# Shaping a minibinder for an MmcB-related protein

The target is the DNA repair protein MmcB-related protein from Alphaproteobacteria.

Target sequence: MSDFHQPGQLLARGVCRHLSGYGFVAVEEFSPTRGLRIDVMGLGPKGELWVIECKSSRADFQSDTKWQGYLEWGDRYFWAVDMDFPTDLLPANTGLMIADQYGAEIMRMGPETKLPAARRRVLTHKFATYAARRLQALRDPQL

Starting minibinder: MIVEEVFLVKMANPELKKPYLLVLNAREGNVIKSFMAKLEIEEASEFTEKEVEKLAKKYGLTLSR

Modelled complex:
């Protein structure tokens, strides 16, 4: 039976709620390029782009053999996991948030690798376009 | 690995009777990892360094002086 709110979706909700408190806006299920999908992309008030990947279990993390490819699509990369996740499993030198469906807390920022200006412009435009389409869909679900 | 940061975190979930997590950030050279445990406390005032020692021992971490 499919649960509309899968564990990873609940984590993403908490992450987005946390980010809004810092003046970020966020979109879920963002594609920075063909073949990739980011659980949460955050856009900060100074143009920061944060990639957040939500993992609900050891198996969820271990089955992800391509996560390193997400590093080049943001200024910072975070794992978002719940309070029961074995965090010592997570790769070193990445950011970490502890989340649930009500909110999140940042435990470590991880390294910052600023995007090249051209890539930042492209991703910000994609973010804006994607967000606008989702907003239109809420207003007119038949589009 | 040497513990560099200790966080006592209160989760926002209103249904949790025991909302506190202990998180240790530890370093070895340029490598940083995080370790956490759910605490059995209901109030922040119940937190003691015994919980830090317990978690550090579980993962073989060195506590800084």
């Amino acid at each position: 039976m499919s649960d509309f709110h899968q564990p990873g979706q609940l984590l993403a909700r908490g992450v987005c709620r946390h980010l809004s408190g810092y003046g970020f806006v966020a979109v879920e299920e963002f594609s920075p390029t063909r073949g990739l999908r980011i659980d949460v992309m955050g856009l900060g008030p100074k143009g920061e782009l944060w990639v957040i990947e939500c993992k609900s279990s050891r198996a969820d993390f271990q089955s992800d053999t391509k996560w390193q490819g997400y590093l080049e699509w943001g200024d910072r990369y975070f794992w978002a996991v719940d309070m029961d996740f074995p965090t010592d499993l997570l790769p070193a030198n990445t950011g970490l948030m502890i989340a649930d469906q009500y909110g999140a807390e940042i435990m470590r920022m991880g390294p910052e690798t600023k995007l090249p200006a051209a890539r930042r412009r492209v991703l910000t435009h994609k973010f804006a376009t994607y967000a606008a389409r989702r907003l239109q869909a809420l207003r007119d679900p038949q589009l | 690995m040497i513990v560099e940061e200790v966080f006592l975190v209160k989760m926002a979930n209103p249904e949790l009777k025991k909302p506190y997590l202990l998180v240790l950030n530890a370093r070895e050279g340029n490598v940083i990892k995080s370790f956490m445990a759910k605490l059995e406390i209901e109030e922040a005032s119940e937190f003691t360094e015994k919980e830090v020692e317990k978690l550090a021992k579980k993962y073989g971490l060195t506590l800084s002086r």

All structures and outcomes here are computed predictions, not measurements, and real binding may differ.

## The third strand and the loop after the first

Which way does affinity move on changing the binder's methionine 36 to leucine? It is predicted to stay about level. On the third strand, methionine rests against the target's Met83, Phe85, Thr87 and Ile98, while the shorter leucine reaches only the latter two. Contacts elsewhere shift both ways, perhaps balancing out, and the starting design remains the incumbent.

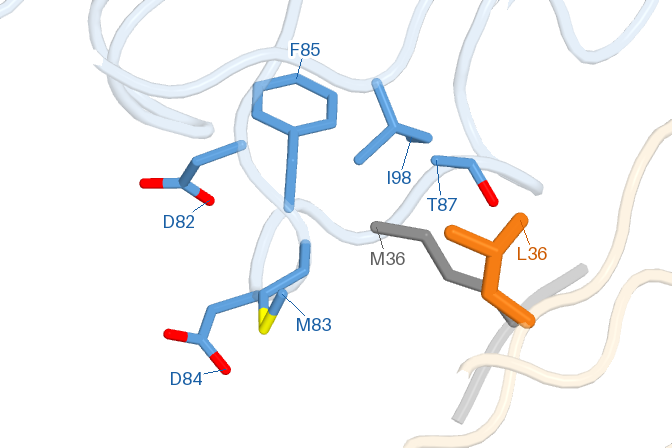
Methionine 36 to leucine near target Met83, Phe85, Thr87 and Ile98, with the old side chain gray, the new orange and target residues blue. Only one of the repeated predictions is pictured each time, with dashes for its possible hydrogen bonds; the text follows the consensus of the predictions, so the two can differ.

Is complex formation favoured or disfavoured by changing binder methionine 11 to lysine? Disfavoured, the model says. This loop methionine lies against target Met83, Ile98, Ala99 and Asp100. Lysine loses Ala99 but gains a salt bridge to Asp100 and a hydrogen bond to Ile98's backbone. These may not repay the cost of putting a charge in a greasy patch.

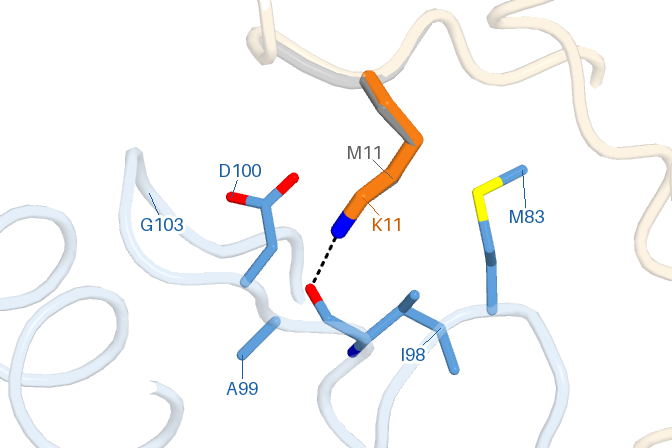
Methionine 11 to lysine beside target Met83, Ile98, Ala99 and Asp100.

Is the binder stronger with asparagine 13 to histidine, lysine 33 to alanine, phenylalanine 35 to leucine and lysine 38 to glutamate? No, it is predicted to be far weaker. The original residues meet target Tyr102, Ala92, Asp88 and Asp84, respectively, but the variant cannot be placed reliably. Reversing the charge that pairs with Asp84 is one suspect among several.

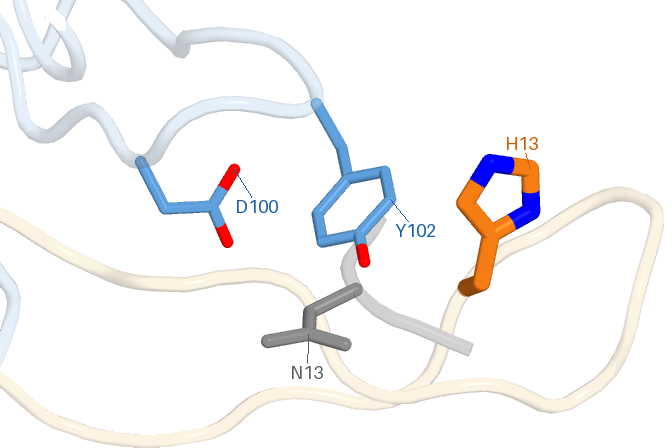
Asparagine 13 to histidine, overlaid on the incumbent's pose near target Asp100 and Tyr102.

Where does affinity go with binder leucine 16 to threonine? Sharply downward, in the prediction. This loop leucine leans on target Met83, and with the smaller, more polar threonine no convincing complex emerges. Either lost hydrophobic contact or an altered loop shape could be responsible.

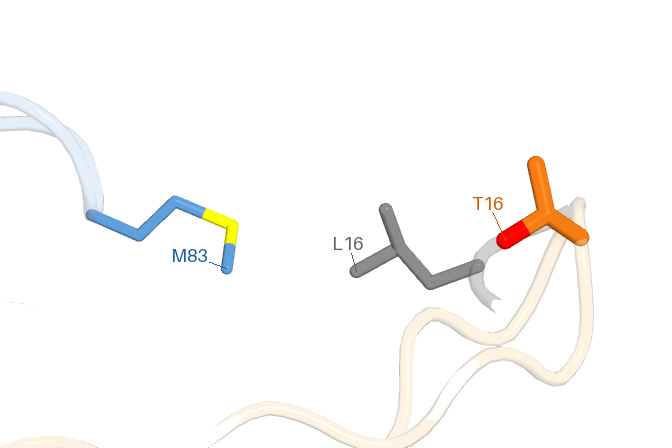
Leucine 16 to threonine, overlaid on the incumbent's pose beside target Met83.

Do the binder replacements alanine 12 to arginine, asparagine 13 to valine, serine 34 to aspartate and tyrosine 59 to histidine favour or disfavour the complex? They strongly disfavour it in the model, leaving its geometry uncertain. Binder Ser34 hydrogen-bonds to target Thr87, Asp88 and Arg108. Aspartate might upset that network, though this trial cannot separate it from its companions.

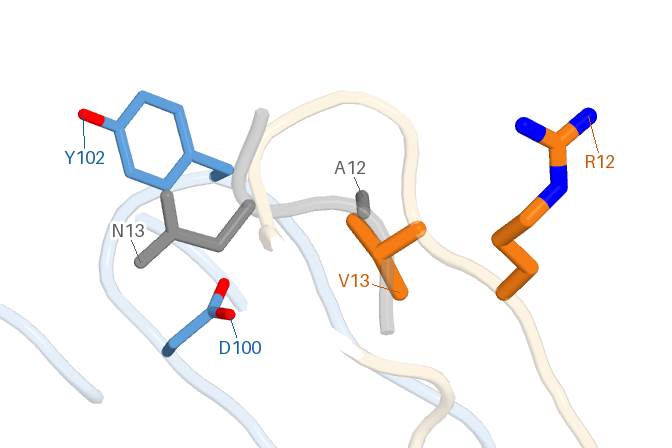
Alanine 12 to arginine and asparagine 13 to valine, overlaid on the incumbent's pose near target Asp100 and Tyr102.

## Across the strands

Does changing valine 9 to leucine make a stronger binder? No, it is expected to bind about as well. Both side chains sit against target Glu105 and Met107 from the first strand, so the extra carbon seems to add little. Valine stays.

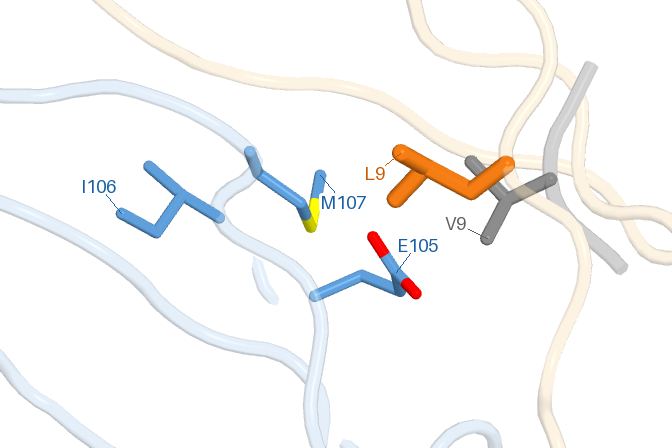
Valine 9 to leucine beside target Glu105 and Met107.

In which direction does binder lysine 33 to aspartate move affinity? Predicted affinity falls steeply. The third-strand lysine touches target Ala92, whereas the variant has no dependable placement. Aspartate lacks lysine's long hydrocarbon stem and may also be repelled by the target's nearby Asp88.

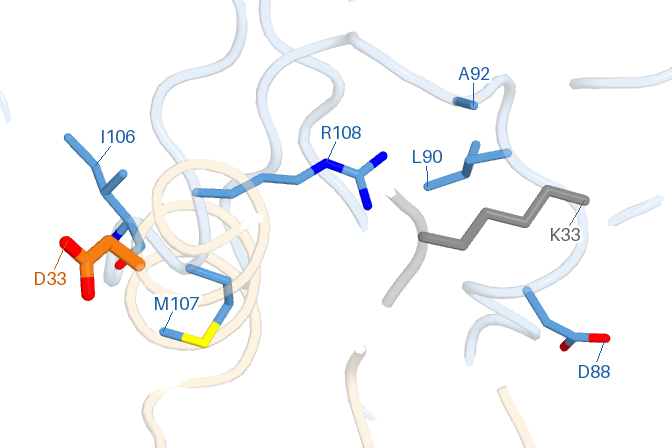
Lysine 33 to aspartate, overlaid on the incumbent's pose near target Asp88, Leu90 and Ala92.

Is the complex favoured or disfavoured by binder isoleucine 32 to alanine? Neither; its predicted formation is essentially unaffected, and the incumbent stands. Both residues hydrogen-bond to target Asn93 through their backbone, which probably explains why trimming the side chain is tolerated.

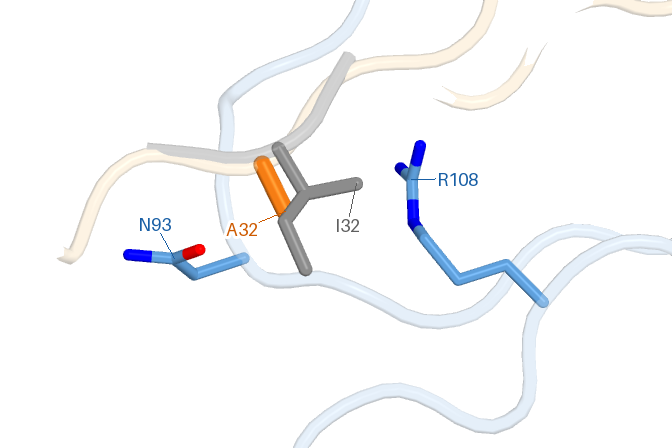
Isoleucine 32 to alanine beside target Asn93 and Arg108.

Is a binder carrying asparagine 13 to threonine, isoleucine 32 to methionine, lysine 33 to arginine and lysine 38 to leucine stronger? No, it is modelled as much weaker, with no trustworthy binding position. Leucine cannot reproduce binder Lys38's salt bridge to target Asp84, but the replacements facing target Tyr102, Asn93 and Ala92 could also contribute.

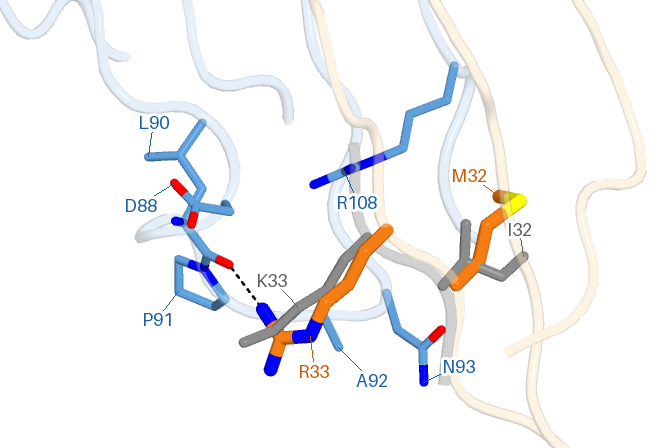
Lysine 33 to arginine and isoleucine 32 to methionine near target Asp88, Ala92, Asn93 and Arg108.

How does affinity respond to binder asparagine 13 to histidine, asparagine 30 to threonine, methionine 36 to isoleucine and lysine 38 to asparagine? Computed affinity drops a long way. The charge that pairs with target Asp84 disappears again, and a branched side chain replaces the flexible methionine beside target Thr87. Without a reliable complex, the cause stays open.

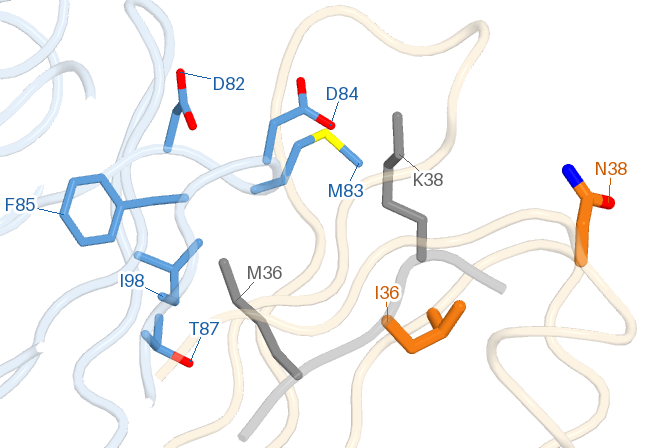
Methionine 36 to isoleucine and lysine 38 to asparagine, overlaid on the incumbent's pose near target Met83, Asp84 and Thr87.

Is association favoured or disfavoured by binder alanine 12 to glycine, isoleucine 32 to leucine, methionine 36 to asparagine and tyrosine 59 to histidine? Strongly favoured, the model predicts, and this variant becomes the incumbent.

Binder Asn36 trades much of methionine's greasy contact for hydrogen bonds to the target backbone at Met83, Phe85 and Thr87, and to Thr87's side chain. An amide suits exposed backbone because it both donates and accepts hydrogen bonds. Where alanine only grazes target Asp100, the binder's Gly12 bonds to it through its backbone. Binder Leu32 keeps the bonds to target Asn93 and reaches target Arg108, while histidine, like tyrosine, only brushes target Asp88.

Nearby, binder Lys33 gains contact with target Asp88, and binder Phe35 a backbone bond to target Thr87. Binder Leu16 leaves target Met83, suggesting that contact is dispensable. No single replacement can claim the gain.

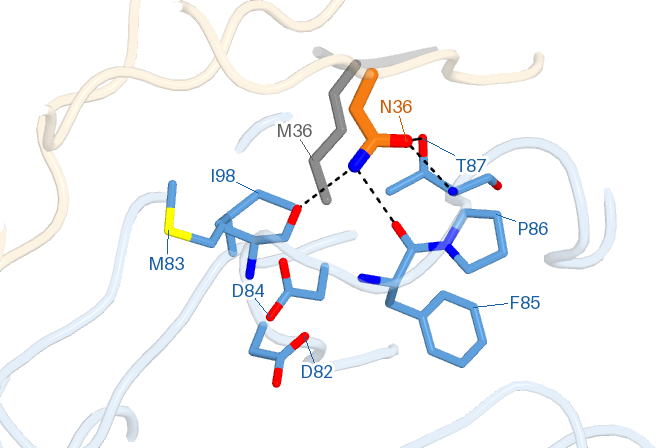
Methionine 36 to asparagine among target Met83, Phe85, Thr87 and Ile98.

## The loops and their neighbouring strands

Is the methionine 11 to glutamate variant a stronger binder? No, it is predicted to be far weaker, and its placement is unresolved. Methionine covers target Met83, Ile98 and Asp100, so glutamate would bring acid next to acid. With lysine also losing ground here, the site appears to prefer an uncharged, hydrophobic side chain.

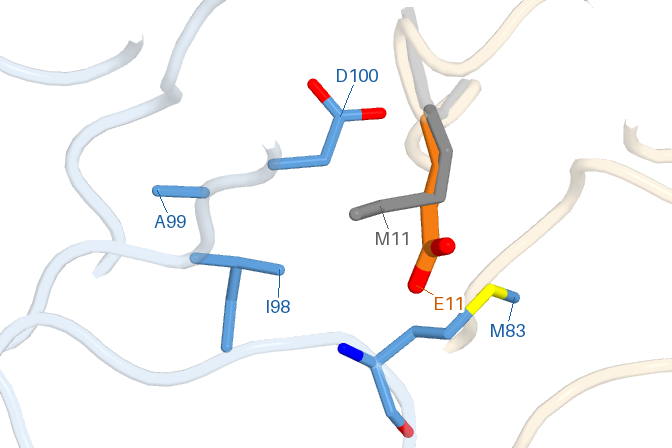
Methionine 11 to glutamate, overlaid on the incumbent's pose near target Met83, Ile98 and Asp100.

Which way does affinity shift with binder asparagine 30 to aspartate? Upward, in the model, and the replacement joins the incumbent. Either loop residue makes the same backbone hydrogen bond to target Asn93, and elsewhere binder Val9 loses touch with target Glu105. The contacts do not explain the improvement.

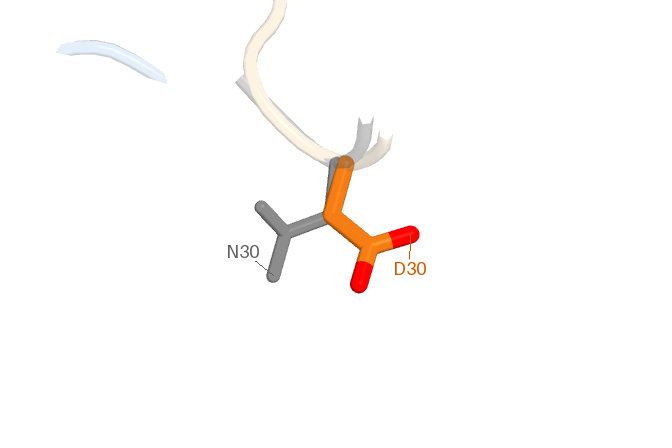
Asparagine 30 to aspartate, with no target residue close enough to draw.

Do binder leucine 21 to valine, asparagine 25 to aspartate, leucine 32 to glutamate and lysine 38 to arginine favour or disfavour the complex? They are predicted to disfavour it heavily. On the second strand, valine keeps target Met83 but loses Ile98, and aspartate lacks the donor that lets asparagine bond to target Met107's backbone. Glutamate gives up packing against target Arg108, and binder Phe35 loses its bond to target Thr87. Arginine preserves the salt bridge to target Asp84, but the losses plausibly add up.

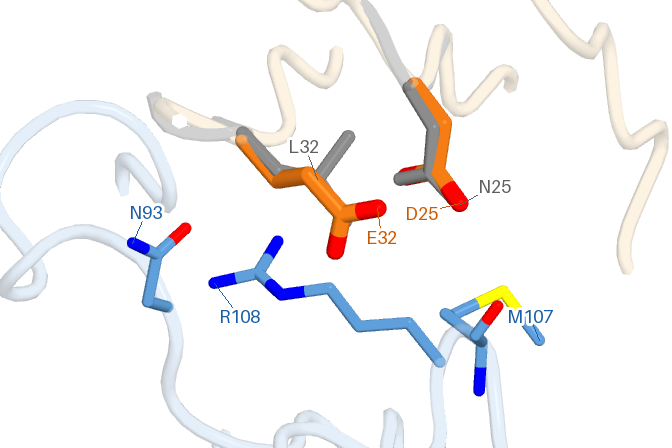
Leucine 32 to glutamate and asparagine 25 to aspartate near target Asn93, Met107 and Arg108.

Is the binder stronger with phenylalanine 7 to tyrosine, aspartate 30 to serine, leucine 32 to lysine and phenylalanine 35 to glutamine? No, its expected binding is much weaker, with no clear docking arrangement. Side chains resting on target Met107, Arg108 and Asp88 all become more polar, and the binder's helpful Asp30 goes. Any of these could matter.

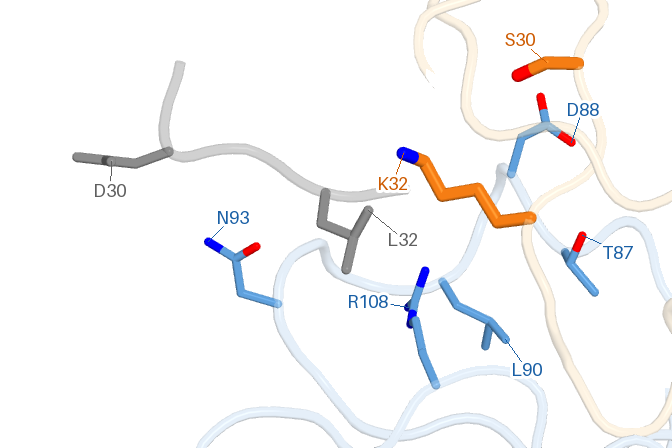
Leucine 32 to lysine and aspartate 30 to serine, overlaid on the incumbent's pose near target Asn93 and Arg108.

Where does binder asparagine 13 to aspartate take affinity? Far downward, according to the prediction. Both residues lie against target Tyr102 and bond through their backbone to target Asp100, while binder Val9 regains target Glu105. These contacts do not account for the drop, though repulsion from Asp100 might.

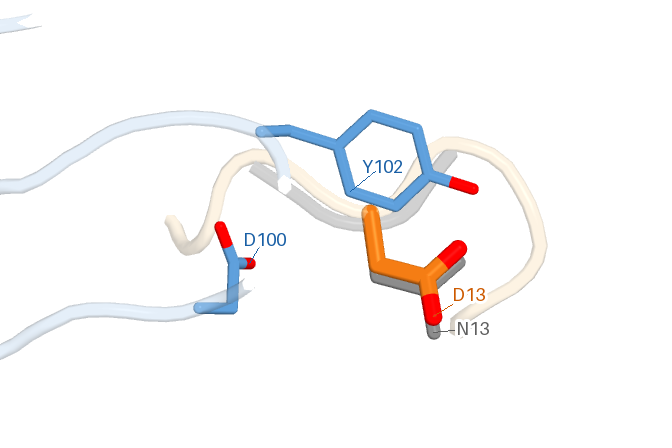
Asparagine 13 to aspartate beside target Asp100 and Tyr102.

## The whole interface

The best design combines alanine 12 to glycine, asparagine 30 to aspartate, isoleucine 32 to leucine, methionine 36 to asparagine and tyrosine 59 to histidine. It is predicted to bind far better than the start, with a confidently modelled interface.

Final sequence: MIVEEVFLVKMGNPELKKPYLLVLNAREGDVLKSFNAKLEIEEASEFTEKEVEKLAKKHGLTLSR

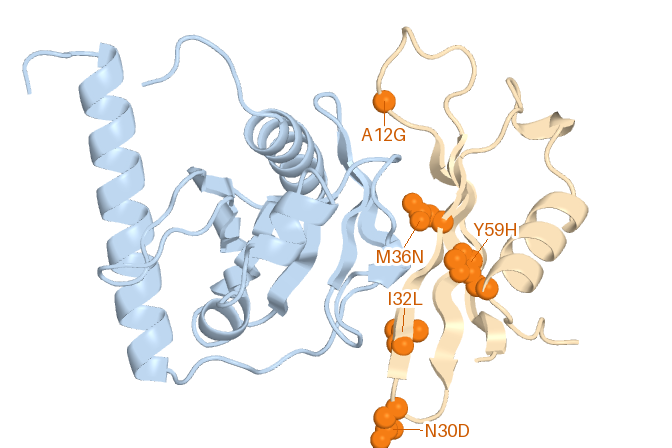
The final complex, with the target pale blue, the binder pale orange and side chains that differ from the start as orange spheres.

The predictions favour hydrophobic cover for the target's Met83, Ile98 and Met107, supplied by binder Phe7, Val9, Met11, Leu21 and Val23. Alongside it, they favour hydrogen bonds to the target backbone, from the amides of binder Asn25 and Asn36 and the main chain at positions 32 and 34. The binder's Gly12, Leu32, Asn36 and His59 are supported only as a group, whereas its Asp30 helps as a single replacement.

They also favour keeping the binder's Leu16 and Lys33 and, less certainly, a positive residue at 38 facing target Asp84. They argue against either charge at binder position 11, and against aspartate at 13 or 33, close to the target's own acidic Asp100 and Asp88.